The target was a GNAT family acetyltransferase from Thomasclavelia.

Target sequence: MNIELARATDVNEIEALYGAVVDDLLANVNYPGWKKGIYPTRDEAIFGIEKKELYVMRQNDQIVGSIVINHVQEENYQLAAWKIDAQDHEVYVIHTLAVHPQFKGLKIAQKLLEYADELAKNNGVKTIRLDVRKGNVPAIKLYERCGYTYVGAINLDFRGSDLGLFELYEKII

Starting minibinder sequence: MSEGEKAAVKVEYERLHAELMGLYRANYDEGFEAAGRAVLRAIIALYSDYESGELTPELAKEYAAETEELQERFERLLKEAAQ

A model of the two together, with the target as the first chain:
């Protein structure tokens, strides 16, 4: 299995990965609240490839998972009591972690997060941050197993609805 | 909600959704990723409220006001980038 930056030729397959993930969520429990045709879509794949922040894991030439890793913290992240102070370039943020439903149970998400750790170490990043929708227990347990620590909850929805409540996690590198 | 209110909400949903999607693309095209993510969260929240039946005429007005604030943020970023 191999983790690398997504290429322009991967767009169709990443779109299909996102579609398969959303279909599976809708057929079961939609913990992250992702929506078919809304997010994540082909646009997120294109953006991530263009910005060189979308990584894919391949098994037998098939993309089995993906992750977005960048330095972009949302404005409301400044409201959180992060465990360390760090400049933007010293912070990675995890977005859009996706695992193909047919490859569940192979620790793909864990391996993608471990890759983010190695990338952080190699690029002088001091901490990794993420948000996860409140009640997304499977993702929260994954992050905890991977060494992430809860730092608070904030509302990332501008109107402050219950649906906008997210838990924040940080892993110091 | 009445049938008339549901129809009005659907029209407002479609209008706001299209506006927010355009703003999302515009922010990303200009490299304003943090602002783009704020727009994306508004898109997801609006869609969730609409699909769940929680989007009322009053809540749609709140989304309209925030959409205007997001548009103004984009315009400010464009001005700053042009300087």
């Amino acid at each position: 299995m191999n983790i690398e930056l997504a290429r322009a030729t991967d767009v169709n397959e990443i779109e299909a990965l996102y579609g398969a993930v959303v279909d599976d969520l809708l057929a079961n429990v939609n913990y992250p609240g992702w929506k078919k045709g809304i997010y994540p879509t082909r646009d997120e794949a294109i953006f991530g490839i263009e910005k060189k922040e979308l990584y894919v894991m391949r098994q037998n030439d098939q993309i089995v998972g993906s992750i977005v890793i960048n330095h972009v913290q949302e404005e409301n992240y400044q409201l959180a009591a992060w465990k360390i102070d760090a400049q933007d370039h010293e912070v990675y943020v995890i977005h859009t972690l996706a695992v193909h439903p047919q490859f569940k149970g192979l620790k793909i998400a864990q391996k993608l997060l471990e890759y983010a750790d190695e990338l952080a170490k190699n690029n002088g990043v001091k901490t990794i941050r993420l948000d996860v929708r409140k009640g997304n227990v499977p993702a929260i347990k994954l992050y905890e197993r991977c060494g992430y620590t809860y730092v608070g909850a904030i509302n990332l929805d501008f109107r402050g609805s219950d649906l906008g409540l997210f838990e924040l996690y940080e892993k110091i590198i | 909600m009445s049938e008339g209110e549901k129809a009005a909400v659907k029209v407002e949903y479609e209008r706001l959704h299209a506006e927010l999607m355009g703003l999302y693309r515009a922010n990303y095209d200009e490299g304003f990723e943090a602002a783009g993510r704020a727009v994306l969260r508004a898109i997801i929240a609006l869609y969730s409220d609409y699909e769940s039946g929680e989007l009322t005429p009053e809540l749609a007005k709140e989304y309209a006001a925030e959409t205007e604030e997001l548009q103004e943020r984009f315009e400010r970023l464009l001005k700053e980038a042009a300087q």

All structures, and every gain, loss or lack of change described here, came from computation rather than measurement.

## R25E and Y63Q

This variant was predicted to bind much more weakly than the starting design, the first template, and could not be placed reliably on the target. The binder's Arg25 had formed a salt bridge with target Asp43, which glutamate would probably repel. Binder Tyr63 had rested against target Phe158 and Arg159, hydrogen-bonding to the latter. Either swap could have been responsible.

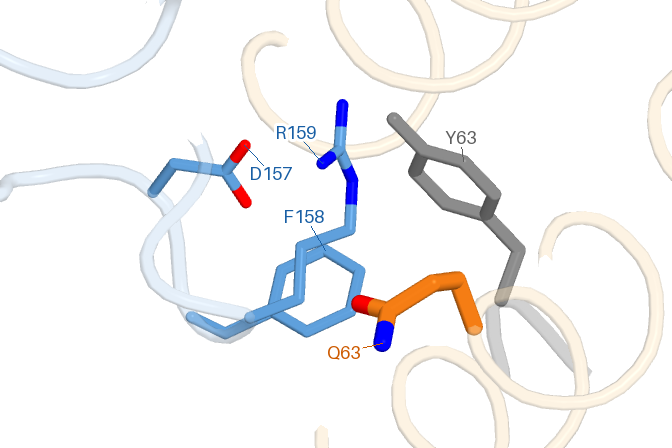
Y63Q overlaid on the template's pose near target Asp157, Phe158 and Arg159, with the old side chain gray, the new orange and target residues blue. Dashes in these pictures mark polar contacts in a single prediction; the text goes by what most predictions agree on, which may be fewer bonds.

## Y24R and R41V

Together these swaps were predicted to be very harmful, leaving no dependable binding mode. Binder Tyr24 had packed against target Glu44 and Phe47 and hydrogen-bonded to Glu44. Binder Arg41 had formed salt bridges with target Glu74 and Asp131, which short, uncharged valine cannot do.

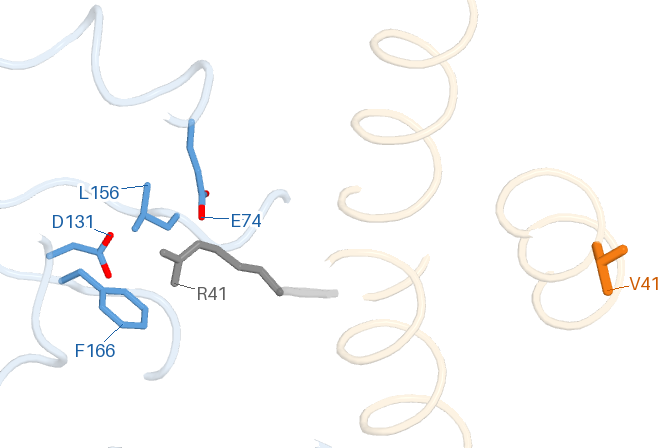
R41V overlaid on the template's pose near target Glu74, Asp131, Leu156 and Phe166.

## R37F and I44S

Much weaker binding was predicted, and the complex became uncertain. In the binder's second helix, Arg37 had lain against target Glu74 and hydrogen-bonded to His95, while Ile44 had packed on target Tyr39. Losing the polar group of the first or the hydrophobic bulk of the second could explain the result.

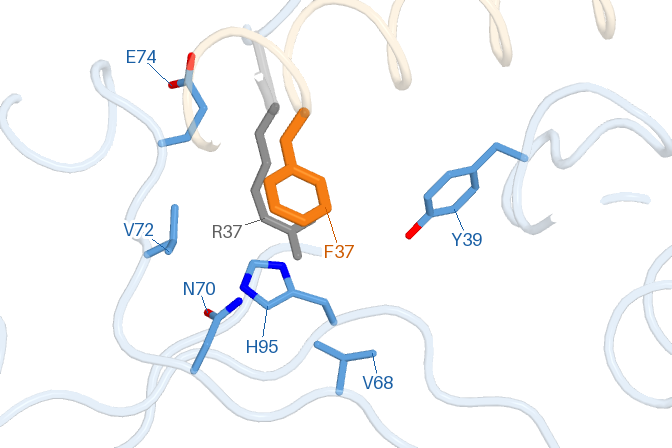
R37F with target Tyr39, Val72, Glu74 and His95.

## Y24A and L40N

The pair was predicted to be very harmful, with no credible docking. Alanine removed the binder ring that had met target Glu44 and Phe47, and asparagine put a polar amide where binder Leu40 had contacted target Tyr39. Both plausibly cost hydrophobic packing.

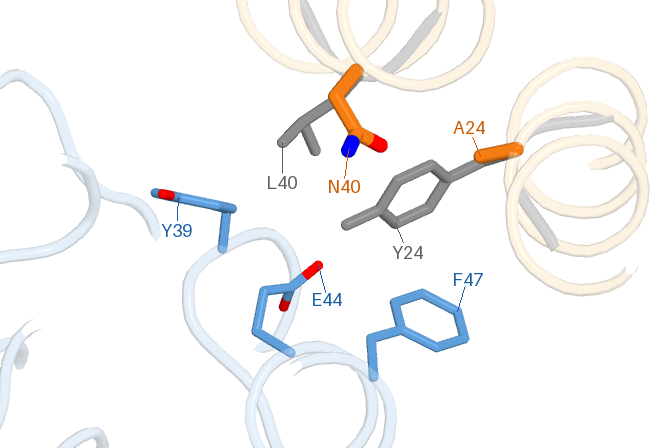
L40N and Y24A overlaid on the template's pose near target Tyr39, Glu44 and Phe47.

## E30Q and A34V

This variant was predicted to bind much more tightly and became the template. Binder position 30 made no lasting target contact before or after. Val34, like the alanine, grazed target Val72 and Gln73, but also reached Glu75. Elsewhere, binder Tyr28 gained packing on target Glu50, and binder Arg37 traded packing on His95 for contact with Val72 and a salt bridge to Glu74. The helices may have settled more favorably, though neither swap was tested alone.

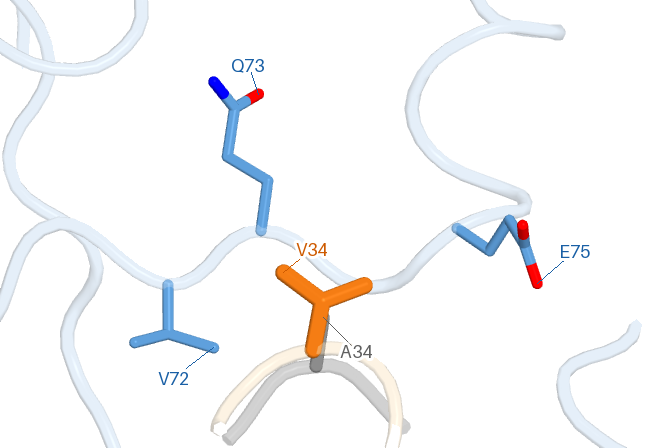
A34V with target Val72, Gln73 and Glu75.

## Y28E and L59Q

Binding was predicted to be much weaker, with no trustworthy placement. Binder Tyr28 had packed against target Phe47, Glu50 and Lys51, hydrogen-bonding to Glu50 and the Phe47 backbone. Glutamate removed that ring and presumably brought a like charge near Glu50. Glutamine also replaced the hydrophobic binder Leu59, which had leaned on target Arg159.

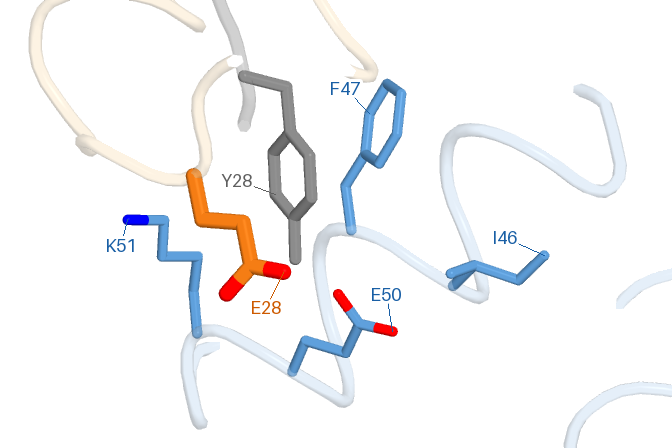
Y28E overlaid on the template's pose near target Ile46, Phe47, Glu50 and Lys51.

## H17F

The swap was predicted to be very harmful. Phenylalanine packed against target Ile38, which the binder's histidine had only brushed, and binder Arg37 regained packing on His95. However, binder Tyr28 and Arg41 lost packing on target Glu50 and Glu74, respectively, and binder Glu51 lost its salt bridge to target Lys35. The new contact may have nudged the binder out of position.

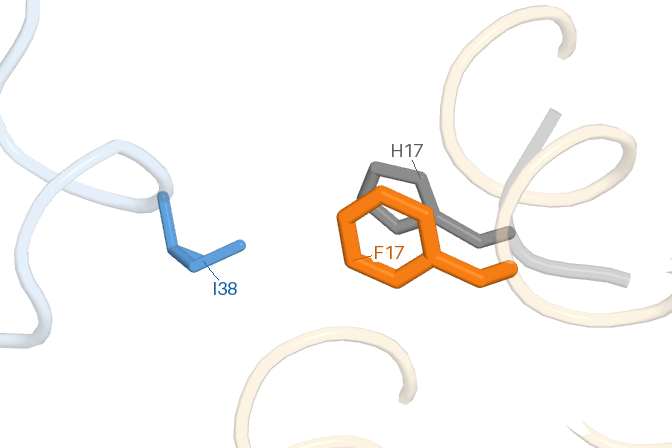
H17F with target Ile38.

## L40V

This conservative swap was predicted to weaken binding greatly, and left no convincing complex. Valine is also hydrophobic, but it is shorter and less suited to a helix. It probably could not reproduce binder Leu40's fit against target Tyr39.

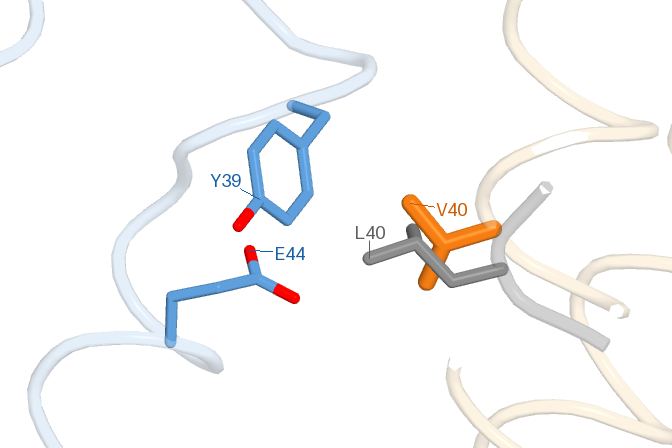
L40V with target Tyr39 and Glu44.

## E33Y

The variant was predicted to bind more weakly. Tyrosine kept the binder's packing on target Lys51 and Val72 and removed a like charge near Glu53. Yet binder Tyr28 lost its hold on target Glu50, and binder Arg41 its packing on Glu74. The bulky ring may have disturbed more than the charge relief repaid.

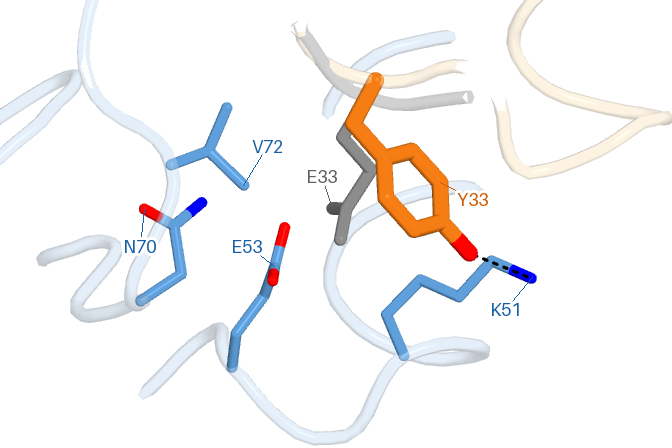
E33Y with target Lys51, Glu53, Asn70 and Val72.

## M21R and R41E

The combination was predicted to be harmful. Binder Met21 had only skimmed target Asp43, whereas arginine packed on target Ile38 and hydrogen-bonded to its backbone. Binder Glu41 still touched target Leu156, but gave up the salt bridges to Glu74 and Asp131 and set a negative charge beside Glu74. That reversal seemed the likelier cause.

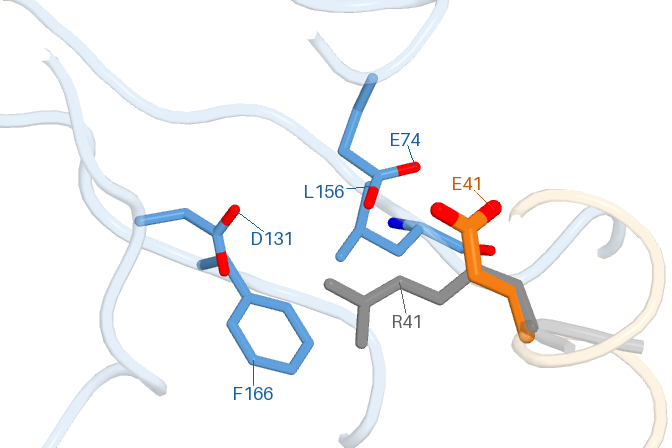
R41E with target Glu74, Asp131, Leu156 and Phe166.

## E62F and E66Y

Weaker binding was predicted for these third-helix swaps. Binder Glu62 had brushed target Phe158, but phenylalanine found no stable partner, and Tyr66 merely continued glutamate's packing on Phe158. Binder Tyr63 lost packing on target Arg159, and binder Arg41 on Glu74. The added rings apparently offered little in return.

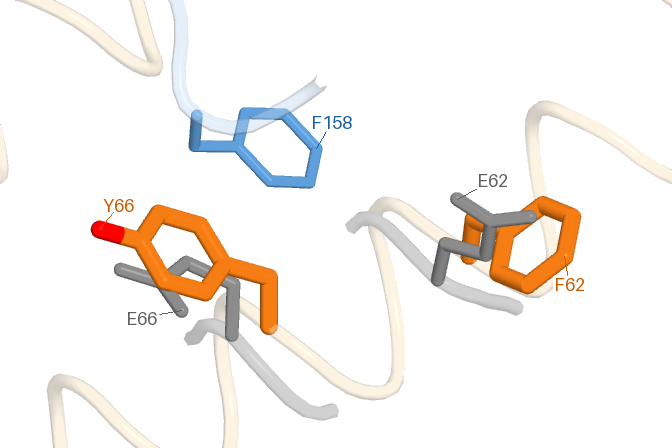
E66Y and E62F with target Phe158.

## I43V and E66V

These swaps were predicted to be very harmful. Binder position 43 still just touched target Ile38, and position 66 still packed on target Phe158. Only binder Tyr28's packing on target Glu50 disappeared, so the contacts did not explain so large a decline.

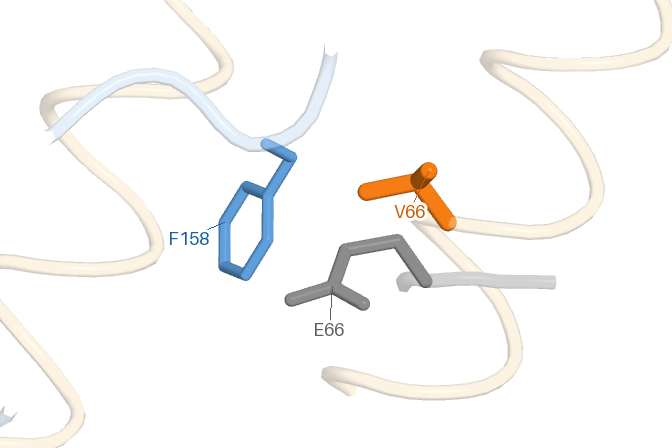
E66V with target Phe158.

## Y28G

Much weaker binding was predicted, and the binder had no reliable position. Glycine removed the side chain that had packed across target Phe47, Glu50 and Lys51, and may also have loosened the first helix. As with Y28E, the missing ring was a plausible cause, this time with no accompanying swap.

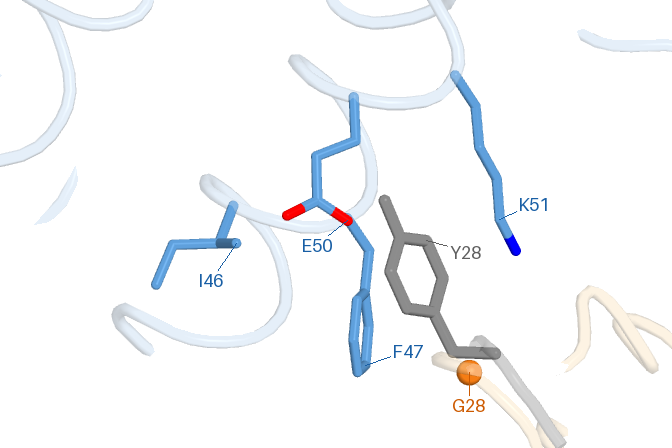
Y28G overlaid on the template's pose near target Ile46, Phe47, Glu50 and Lys51.

## M21R

Alone, this swap was predicted to be helpful, and the variant became the template. Where methionine had scarcely met the target, binder Arg21 formed a salt bridge with Asp43 and a hydrogen bond to the Ile38 backbone. Binder Arg25 gained packing on target Asp43, and binder Glu51 on target Lys35. Arginine's reach and charge appeared to suit this acidic spot, further implicating R41E in the earlier pairing.

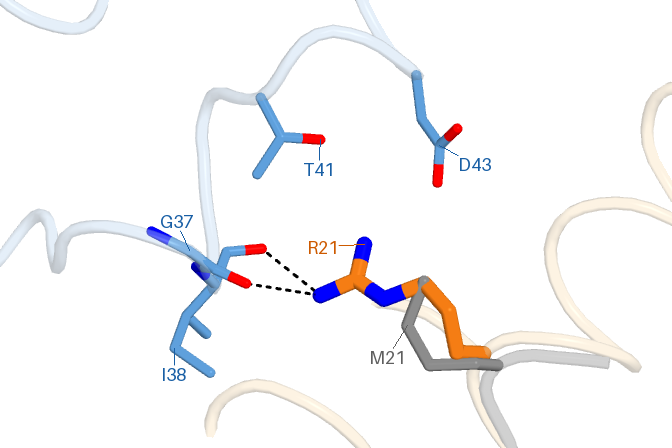
M21R with target Gly37, Ile38, Thr41 and Asp43.

## V34L and L40Q

This variant was predicted to bind much more weakly. Binder Leu34 packed on target Glu75 as valine had. Binder Gln40 kept contact with target Tyr39 and added a hydrogen bond to Glu44, while binder Arg25 lost packing on Asp43. Burying a polar amide may have been costly, but V34L could also have contributed.

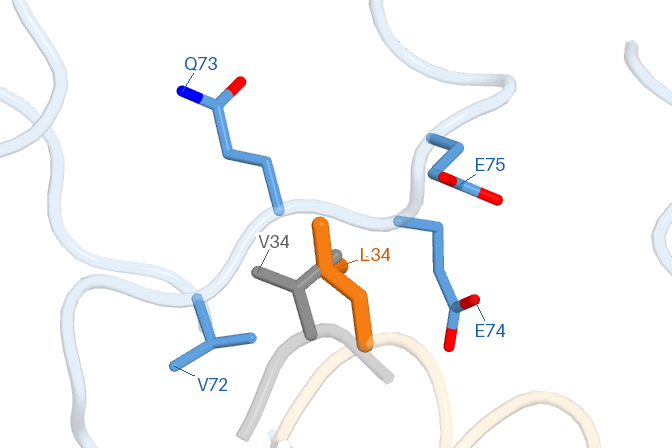
V34L with target Val72, Gln73, Glu74 and Glu75.

## What the target favored

The best design carried M21R, E30Q and A34V, and was predicted to bind much more tightly than the starting design, with a confidently modelled interface.

Final sequence: MSEGEKAAVKVEYERLHAELRGLYRANYDQGFEVAGRAVLRAIIALYSDYESGELTPELAKEYAAETEELQERFERLLKEAAQ

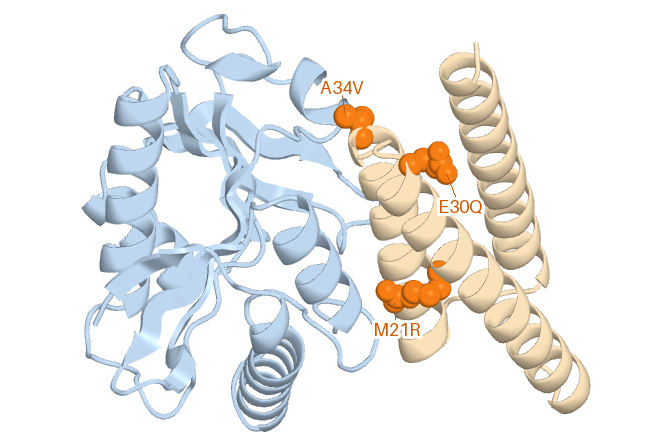
The final complex, with the target pale blue, the binder pale orange and side chains that differ from the start as orange spheres.

The predictions favored a tyrosine at binder position 28 against target Phe47 and Lys51, and a leucine at 40 against target Tyr39. They also favored long, positive side chains facing the target's acids: Arg21 at Asp43 and, by inference, Arg41 at Glu74 and Asp131.

Binder Tyr24, Arg25, Arg37, Ile44, Leu59 and Tyr63 supplied further packing and polar contacts, although they were changed only in pairs. Gln30 and Val34 were likewise supported only together.

The predictions argued against shrinking the side chains at binder positions 28 and 40, placing acids opposite the target's acids, or introducing phenylalanine at 17 or tyrosine at 33. A new local contact did not ensure tighter predicted binding when established contacts were lost elsewhere.